Substitutions in a nanobody directed at a cytochrome c

The target is cytochrome c from Phaeovulum sp.

Target sequence: MLFAACFTALSATTVVAAPGGSAATAWFTEAQADQGQRTFVANCVACHGTSMYSIFRRYATAERYFNFISGSMPKHLPGSLPEPEYLGIVAFMLRTTGFPAGETALTSERVLLRQIHPADGLAK

Starting nanobody, numbered sequentially along the chain: EVQLVESGGGLVQAGESLRLSCAASGSLAGADIAGWYRQPPGKQREGVAAIFKDGKLSYAESVKGRFAISKANAKNTVYLQMNSLRPEDTAVYYCKVYLSGRNYWGQGTQVTVSS

In silico complex, binder last:
């Protein structure tokens, strides 16, 4: 007594190539990252060196990083840099950790900064 | 969610004093940093003074010895005492609080110092 119902259904398997998370979008301009590199060297390197790249990647979002540096840094007068200089530092950190530059400038809008996940960068 | 409202600005003569207040809608006891910032006409906003959670104070060089920041946690208020005012102190003054990983800003109060 054999009950064999062999149903051969061909399932279409779609392979969706993920675009690399938030690193698939260009969030900043080269000009912002260049300015941010100058700001970082002038204000940050003496105390932090270049180990900040791995620290940056541990933040859940660019919003959290931006809030921290603009709220608490530099220690001698927190928040004393102009906002474009803090955005520049974020852009520099993004570029250095493998995010692409593009034509649209990074802004401080929370909705946008929340979409950027530092760990998505390719960091070489 | 904290709302900050500045008050105490106005028009004064050089050499006079003003006291700014920043009233918070909630407790400031947990704030890591509270501070005052100003935007002079046609210029970028700049830092003026900060008070840390541990009570440490920081000031811009241009205001040291003239301005004093303080915080009254029981009143949820940050103060800026501004003495020996100069025309170059003319600006919109903003309160900022860094609390729970977020920056909260007031709407600003105008200070105008005439010569």
């Amino acid at each position: 007594m054999l009950f064999a119902a062999c149903f051969t259904a061909l399932s279409a398997t779609t392979v969706v190539a993920a675009p690399g998370g938030s690193a698939a979008t260009a969030w900043f301009t080269e000009a912002q990252a260049d300015q941010g590199q100058r700001t970082f060297v002038a204000n940050c390197v003496a105390c932090h060196g270049t180990s900040m790249y791995s620290i940056f990647r541990r933040y859940a979002t660019a919003e959290r990083y931006f809030n921290f540096i603009s709220g608490s840094m530099p220690k001698h007068l927190p928040g004393s840099l102009p906002e474009p200089e803090y955005l520049g530092i974020v852009a520099f950190m993004l570029r250095t950790t493998g995010f692409p530059a593009g034509e649209t400038a990074l802004t401080s809008e929370r909705v946008l900064l929340r979409q950027i996940h530092p760990a998505d960068g390719l960091a070489k | 969610e904290v709302q900050l409202v500045e008050s105490g600005g106005g028009l004064v003569q050089a050499g006079e004093s003003l006291r700014l207040s920043c009233a918070a809608s909630g407790s400031l006891a947990g704030a890591d940093i509270a501070g005052w910032y100003r935007q002079p006409p046609g210029k970028q906003r700049e830092g003026v003074a900060a008070i840390f959670k541990d009570g440490k104070l920081s000031y811009a060089e241009s205001v040291k010895g003239r301005f004093a920041i303080s915080k009254a946690n029981a009143k949820n208020t940050v103060y800026l005492q501004m003495n020996s005012l100069r025309p170059e102190d003319t600006a919109v003054y903003y309160c900022k609080v860094y609390l729970s990983g977020r920056n909260y800003w007031g709407q600003g109060t105008q200070v105008t110092v005439s010569s």

All structures here are computer models, and the effects on binding are predicted from them rather than measured.

The first mutant carries N103→W in the binder's CDR3, where the asparagine hydrogen-bonds to target S70 and the backbone of N67, both in a helix. The predicted effect is strongly negative, and no reliable binding pose emerges. A bulky indole probably cannot reproduce the close polar fit of the small amide.

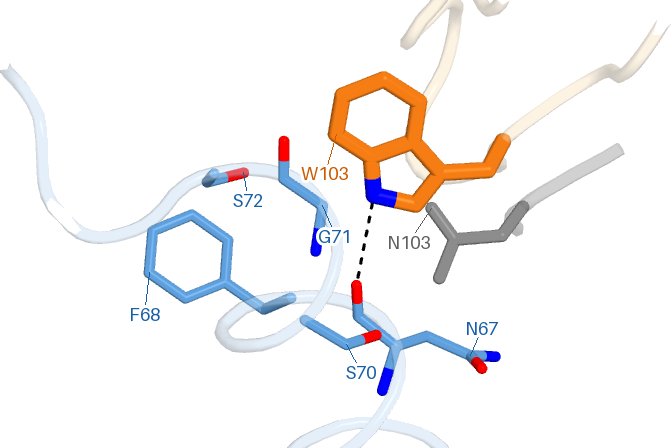
N103→W beside target N67, S70 and G71, with the old side chain gray, the new one orange and target residues blue. Each close-up shows one of several predicted models, with close polar atoms joined by dashes; a bond that most other predictions lack is treated as absent in the text.

The next mutant combines S58→Y and Y59→E in CDR2 with G101→T in CDR3. Binder S58 bonds to the backbone of target H76 and rests against L77, Y59 grazes L77, and the G101 backbone bonds to target N67. Computed binding drops sharply, leaving no dependable model of the complex. Crowding at 58 or 101 is plausible, but no single substitution can be blamed.

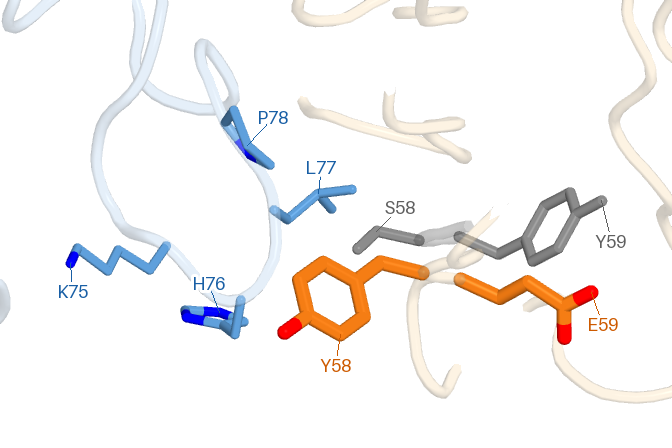
S58→Y and Y59→E near target H76, L77 and P78.

R102→D reverses a charge in CDR3, where the arginine lies close to the target's positively charged R110. This mutant comes out ahead in the prediction and becomes the running best. The aspartate forms a salt bridge with target R64 and a hydrogen bond to N67, while binder A50 gains contact with target P78. Trading repulsion for attraction probably outweighs the cost of having the target's acidic E63 nearby.

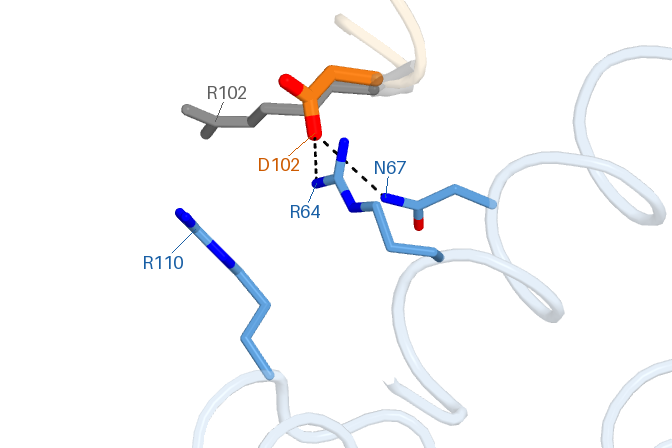
R102→D among target R64, N67 and R110.

With D102 in place, I33→L alters a CDR1 residue that lies against target S72 and P78. Predicted affinity falls steeply, and the binder has no well-defined placement. The two side chains are isomers, so shape is the likely cause: leucine branches farther from the backbone and may fit this space less well.

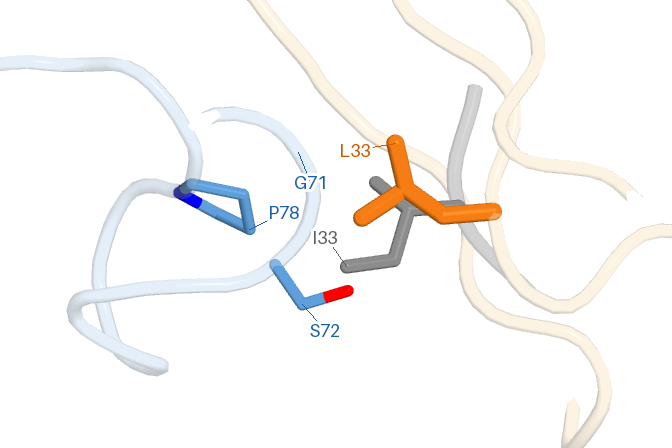
I33→L facing target G71, S72 and P78.

N103→D replaces the amide that bonds to target S70 and the N67 backbone with a carboxylate of similar size. The substitution is predicted to be highly deleterious, and no trustworthy pose is found. Aspartate cannot donate a side-chain hydrogen bond to a backbone carbonyl, and it adds a negative charge beside binder D102. Together with the tryptophan result, this suggests that both size and bonding pattern matter here.

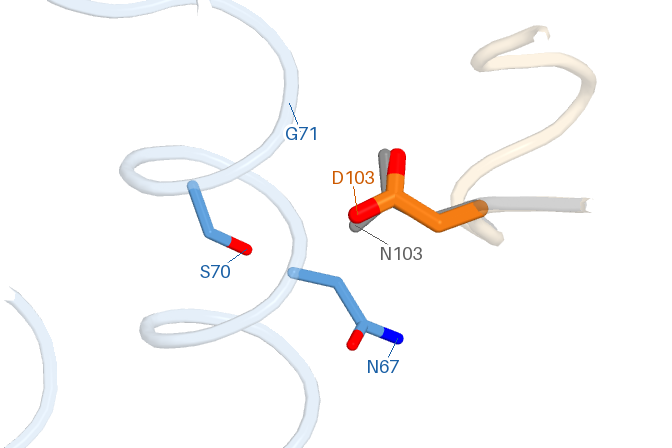
N103→D, overlaid on the earlier design's pose, with target N67, S70 and G71.

K96→S shortens the CDR3 lysine that donates a hydrogen bond to the backbone of target S70. The mutant finishes far behind in the prediction, without a convincing complex. Serine is presumably too short to span the same distance.

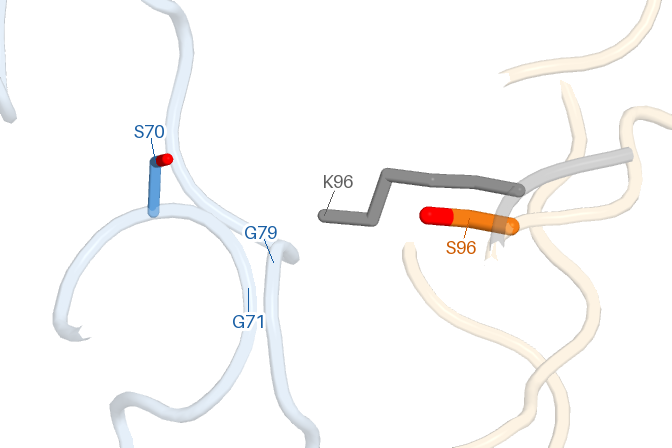
K96→S opposite target S70, G71 and G79.

In CDR2, F52→K exchanges a ring that sits against target K75 and P78 for a flexible, charged chain. Computed binding goes up, and K52 joins D102 in the running best. The lysine only brushes those same residues, so the contacts do not explain the gain. The aromatic ring, at least, appears unnecessary.

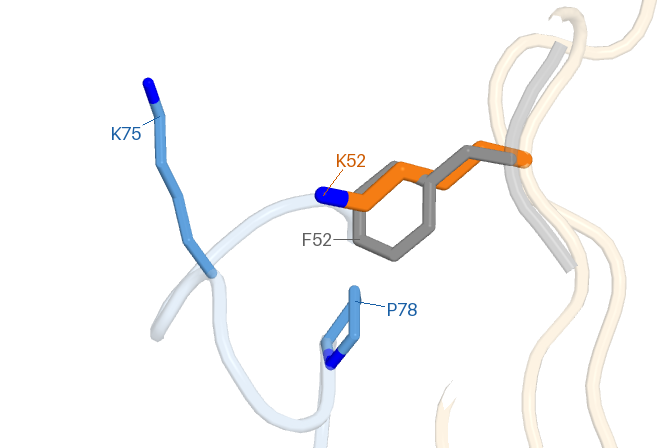
F52→K next to target K75 and P78.

S100→Y, D102→S and N103→S arrive together in CDR3. Binder S100 has only marginal contact with target R64, D102 pairs with that arginine and bonds to N67, and N103 bonds to N67 and S70. The predicted effect is large and negative, and the pose becomes uncertain. Losing the charge at 102 and the amide at 103 could account for this, though the added tyrosine may contribute.

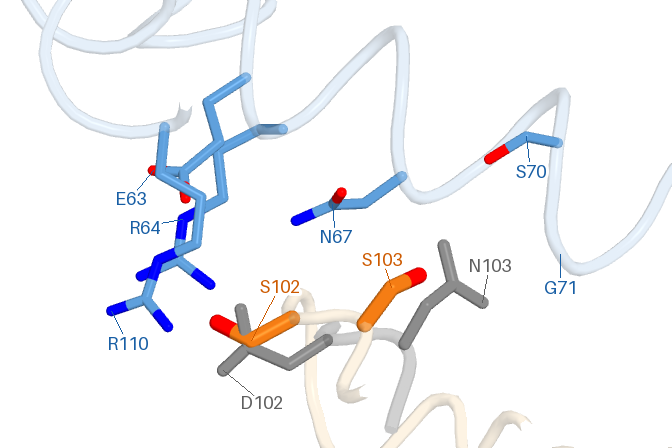
D102→S and N103→S near target R64, N67, S70 and R110.

Another mutant combines S58→T, Y98→W and S100→A. Binder S58 bonds to the target H76 backbone, Y98 in CDR3 covers target N67, F68, G71 and S72, and S100 skims R64. Predicted affinity falls a long way. T58 touches H76 and L77 without the hydrogen bond, W98 covers the same helical patch and bonds to the N67 backbone, and A100 still skims R64. The larger ring may sit less comfortably, but these similar contacts do not identify a cause.

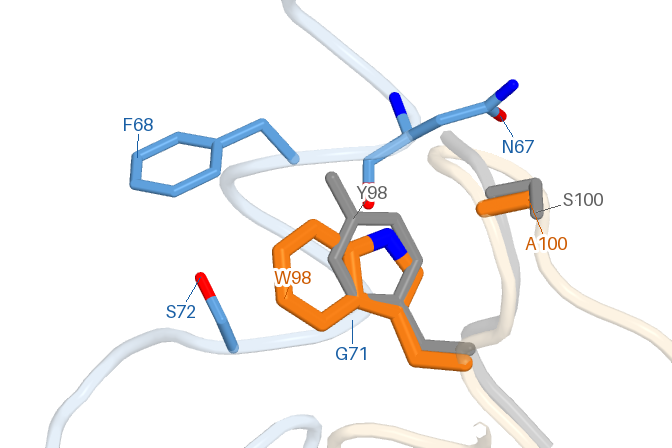
Y98→W and S100→A, with target N67, F68, G71 and S72.

A50→V enlarges a small CDR2 residue that touches target P78. The substitution is predicted to be neutral, and the running best keeps alanine. Valine reaches target L77 as well, and binder K52 settles against P78, but binder S58 loses its contact with L77. Packing seems to be redistributed with no net benefit.

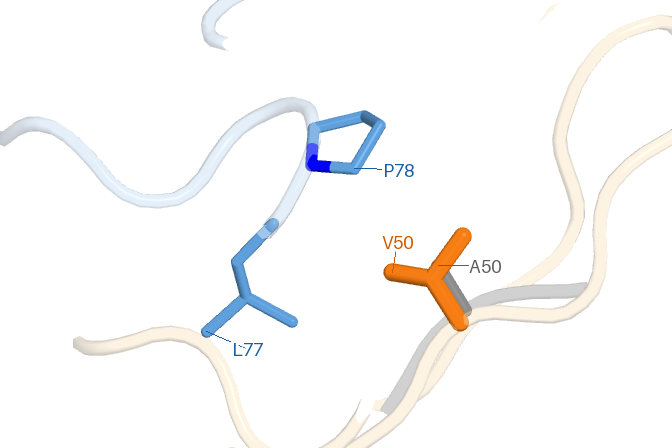
A50→V beside target L77 and P78.

S58→Q, D102→H and N103→Q then change the binder's serine that bonds to target H76, its aspartate that pairs with R64, and its asparagine that bonds to N67 and S70. Computed binding goes down heavily, with no credible pose. Histidine lacks the negative charge, and glutamine's extra methylene could misplace the amide at 103, although the effects cannot be separated.

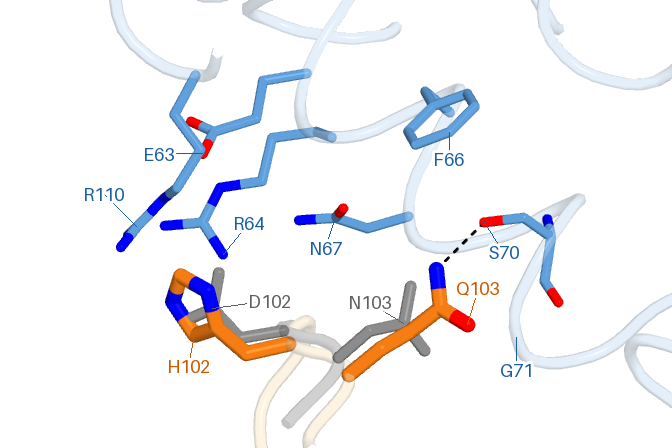
D102→H and N103→Q near target E63, R64, N67, S70 and R110.

The following mutant has I33→V, L99→I and S100→G. Binder I33 contacts target S72 and P78, L99 has no consistent partner, and S100 lies just within reach of target R64. The predicted effect is positive, and all three substitutions pass into the running best. V33 keeps P78 but lets go of S72, while I99 and G100 remain as peripheral as their predecessors. A trimmer side chain at 33 or a more pliable CDR3 might help, but the contacts do not say which change is responsible.

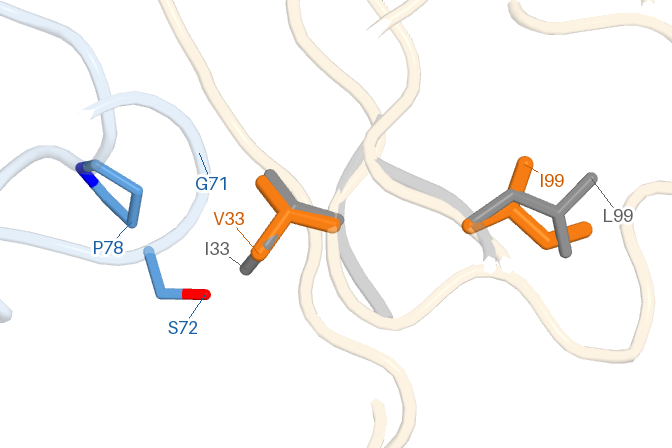
I33→V and L99→I, with target G71, S72 and P78.

V33→S, K96→S and Y98→F act on the binder's contact with target P78, its bond to the S70 backbone, and its ring over N67, F68 and G71. This mutant comes out well behind in the prediction and lacks a reliable pose. K96→S was already very costly alone, so little can be concluded about the other two.

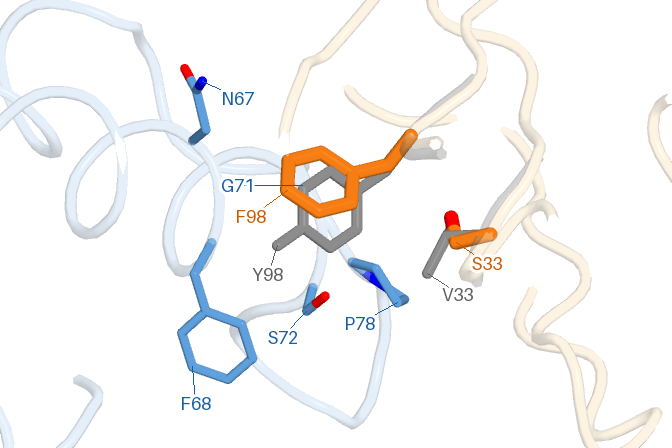
V33→S and Y98→F, overlaid on the earlier design's pose, near target N67, F68, G71 and P78.

K96→H puts an imidazole in place of the lysine that reaches the target S70 backbone. Predicted affinity is much lower. Histidine lies against target G71 and makes no bond to S70. Binder V33 and Y98 pick up target S72, and the framework residue Y37 gains a bond to the target G79 backbone while losing its packing against P78. These adjustments apparently cannot replace lysine's long, charged hydrogen-bond donor.

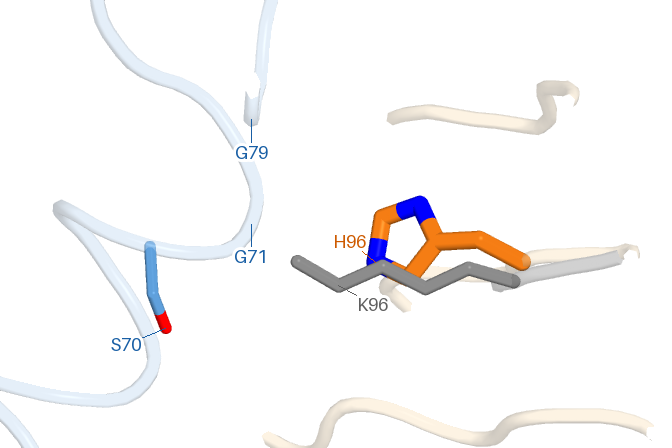
K96→H opposite target S70, G71 and G79.

K96→R changes the same S70-bonded lysine while retaining its positive charge. This too is predicted to be strongly deleterious. Arginine bonds instead to the backbones of target G71 and P78, and binder Y37 and A50 no longer pack against P78. Charge alone seems insufficient: serine, histidine and arginine all appear unable to place a donor where lysine does.

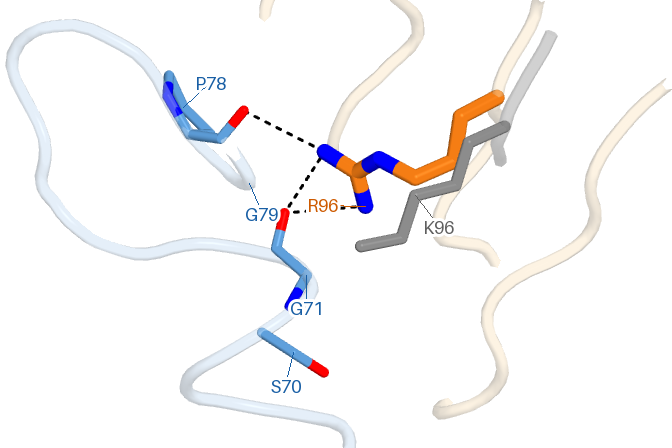
K96→R among target S70, G71, P78 and G79.

V33→L, A50→V and Y59→V alter two binder residues that rest on target P78 and one that grazes L77. Computed binding goes down. L33 extends to target G71 and S72, V50 stays on P78, V59 still grazes L77, and binder K96 adds a bond to the target G71 backbone. Since A50→V was neutral alone and I33→L was unfavorable, leucine is the likeliest culprit despite its wider contact, although V59 is untested on its own.

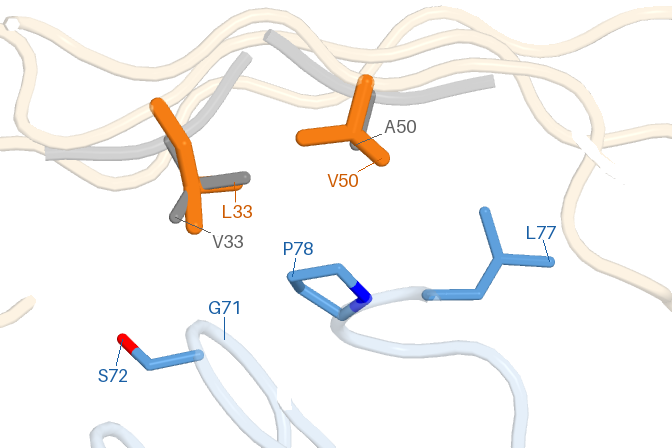
V33→L and A50→V around target G71, S72, L77 and P78.

S58→A removes the hydroxyl from the serine that bonds to the target H76 backbone and touches L77. Predicted affinity is essentially unchanged, and serine is retained. Alanine keeps the L77 contact but loses the hydrogen bond, which therefore seems to be worth little, perhaps because water can serve the target backbone equally well.

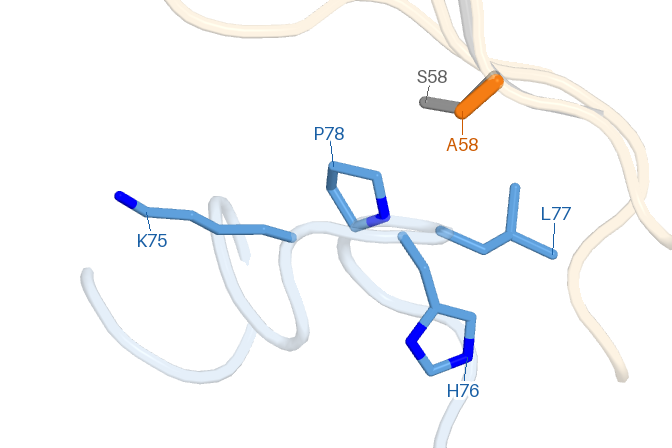
S58→A beside target H76 and L77.

V33→I, Y98→S and D102→R come next. Binder V33 touches target P78, Y98 covers N67, F68 and G71, and D102 now forms salt bridges with both R64 and R110. The mutant lands far behind in the prediction, with no settled pose. Returning a positive charge to the target's arginines is probably harmful, given the earlier gain from R102→D, and losing the ring may add to the damage.

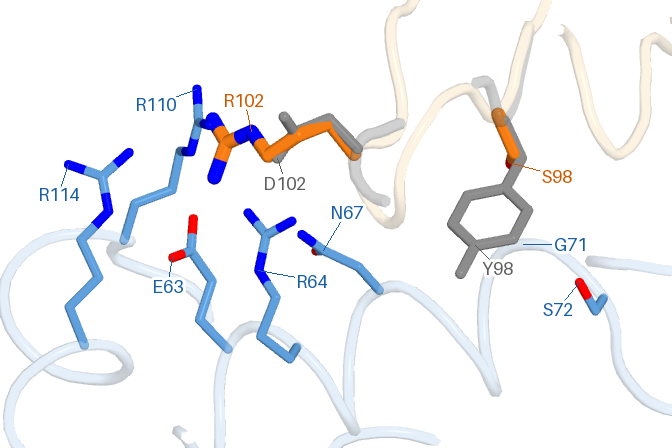
Y98→S and D102→R, overlaid on the earlier design's pose, near target R64, N67, G71 and R110.

V33→I and Y98→S also appear with K52→L, this time leaving D102 intact. Binder V33 and K52 both lie against target P78, and Y98 against the helix around G71. The predicted effect is again strongly negative, and the complex is poorly defined. Earlier running bests accommodated isoleucine at 33 and a hydrophobic residue at 52, so suspicion falls on the missing tyrosine, though that substitution is not isolated.

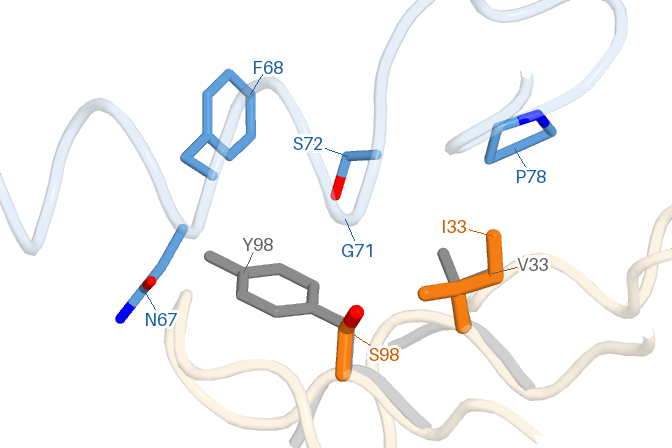
V33→I and Y98→S, overlaid on the earlier design's pose, with target N67, F68, G71 and P78.

The best design overall carries I33→V, F52→K, L99→I, S100→G and R102→D. It comes out far ahead of the starting nanobody in the prediction, with a moderately confident modelled interface.

Final sequence: EVQLVESGGGLVQAGESLRLSCAASGSLAGADVAGWYRQPPGKQREGVAAIKKDGKLSYAESVKGRFAISKANAKNTVYLQMNSLRPEDTAVYYCKVYIGGDNYWGQGTQVTVSS

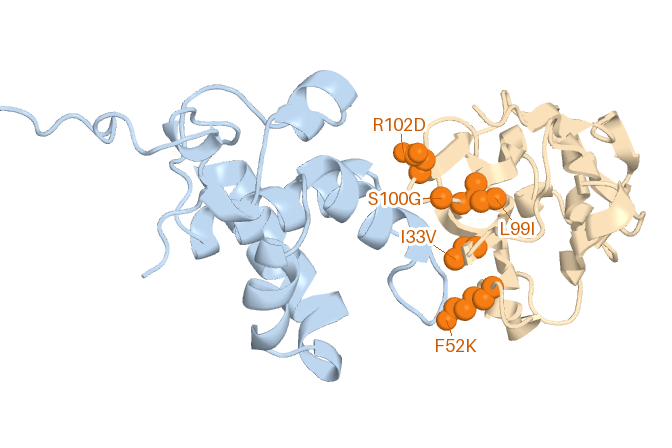
The final complex, with the target pale blue, the binder pale orange and side chains that differ from the start as orange spheres.

Against the target helix spanning R64 to S72, the predictions favor precisely placed polar groups in CDR3: lysine at 96 for the S70 backbone, asparagine at 103 for N67 and S70, and aspartate at 102 for R64, N67 and R110. Tyrosine at 98 covers N67, F68 and G71, and the G101 backbone adds bonds to R64 and N67. On the target loop, P78 is the focus of packing, met by binder V33, Y37, A50 and K52, while framework Q44 touches target P82. Here the predictions favor valine or isoleucine at 33, accept alanine or valine at 50 and serine or alanine at 58, and prefer lysine to phenylalanine at 52.

They argue against a positive charge at 102, leucine at 33 and even conservative replacements for K96 or N103. Less directly, they discourage changing Y98. Extra contacts alone bring no assured gain in predicted binding, and the fit of each side chain appears to matter more.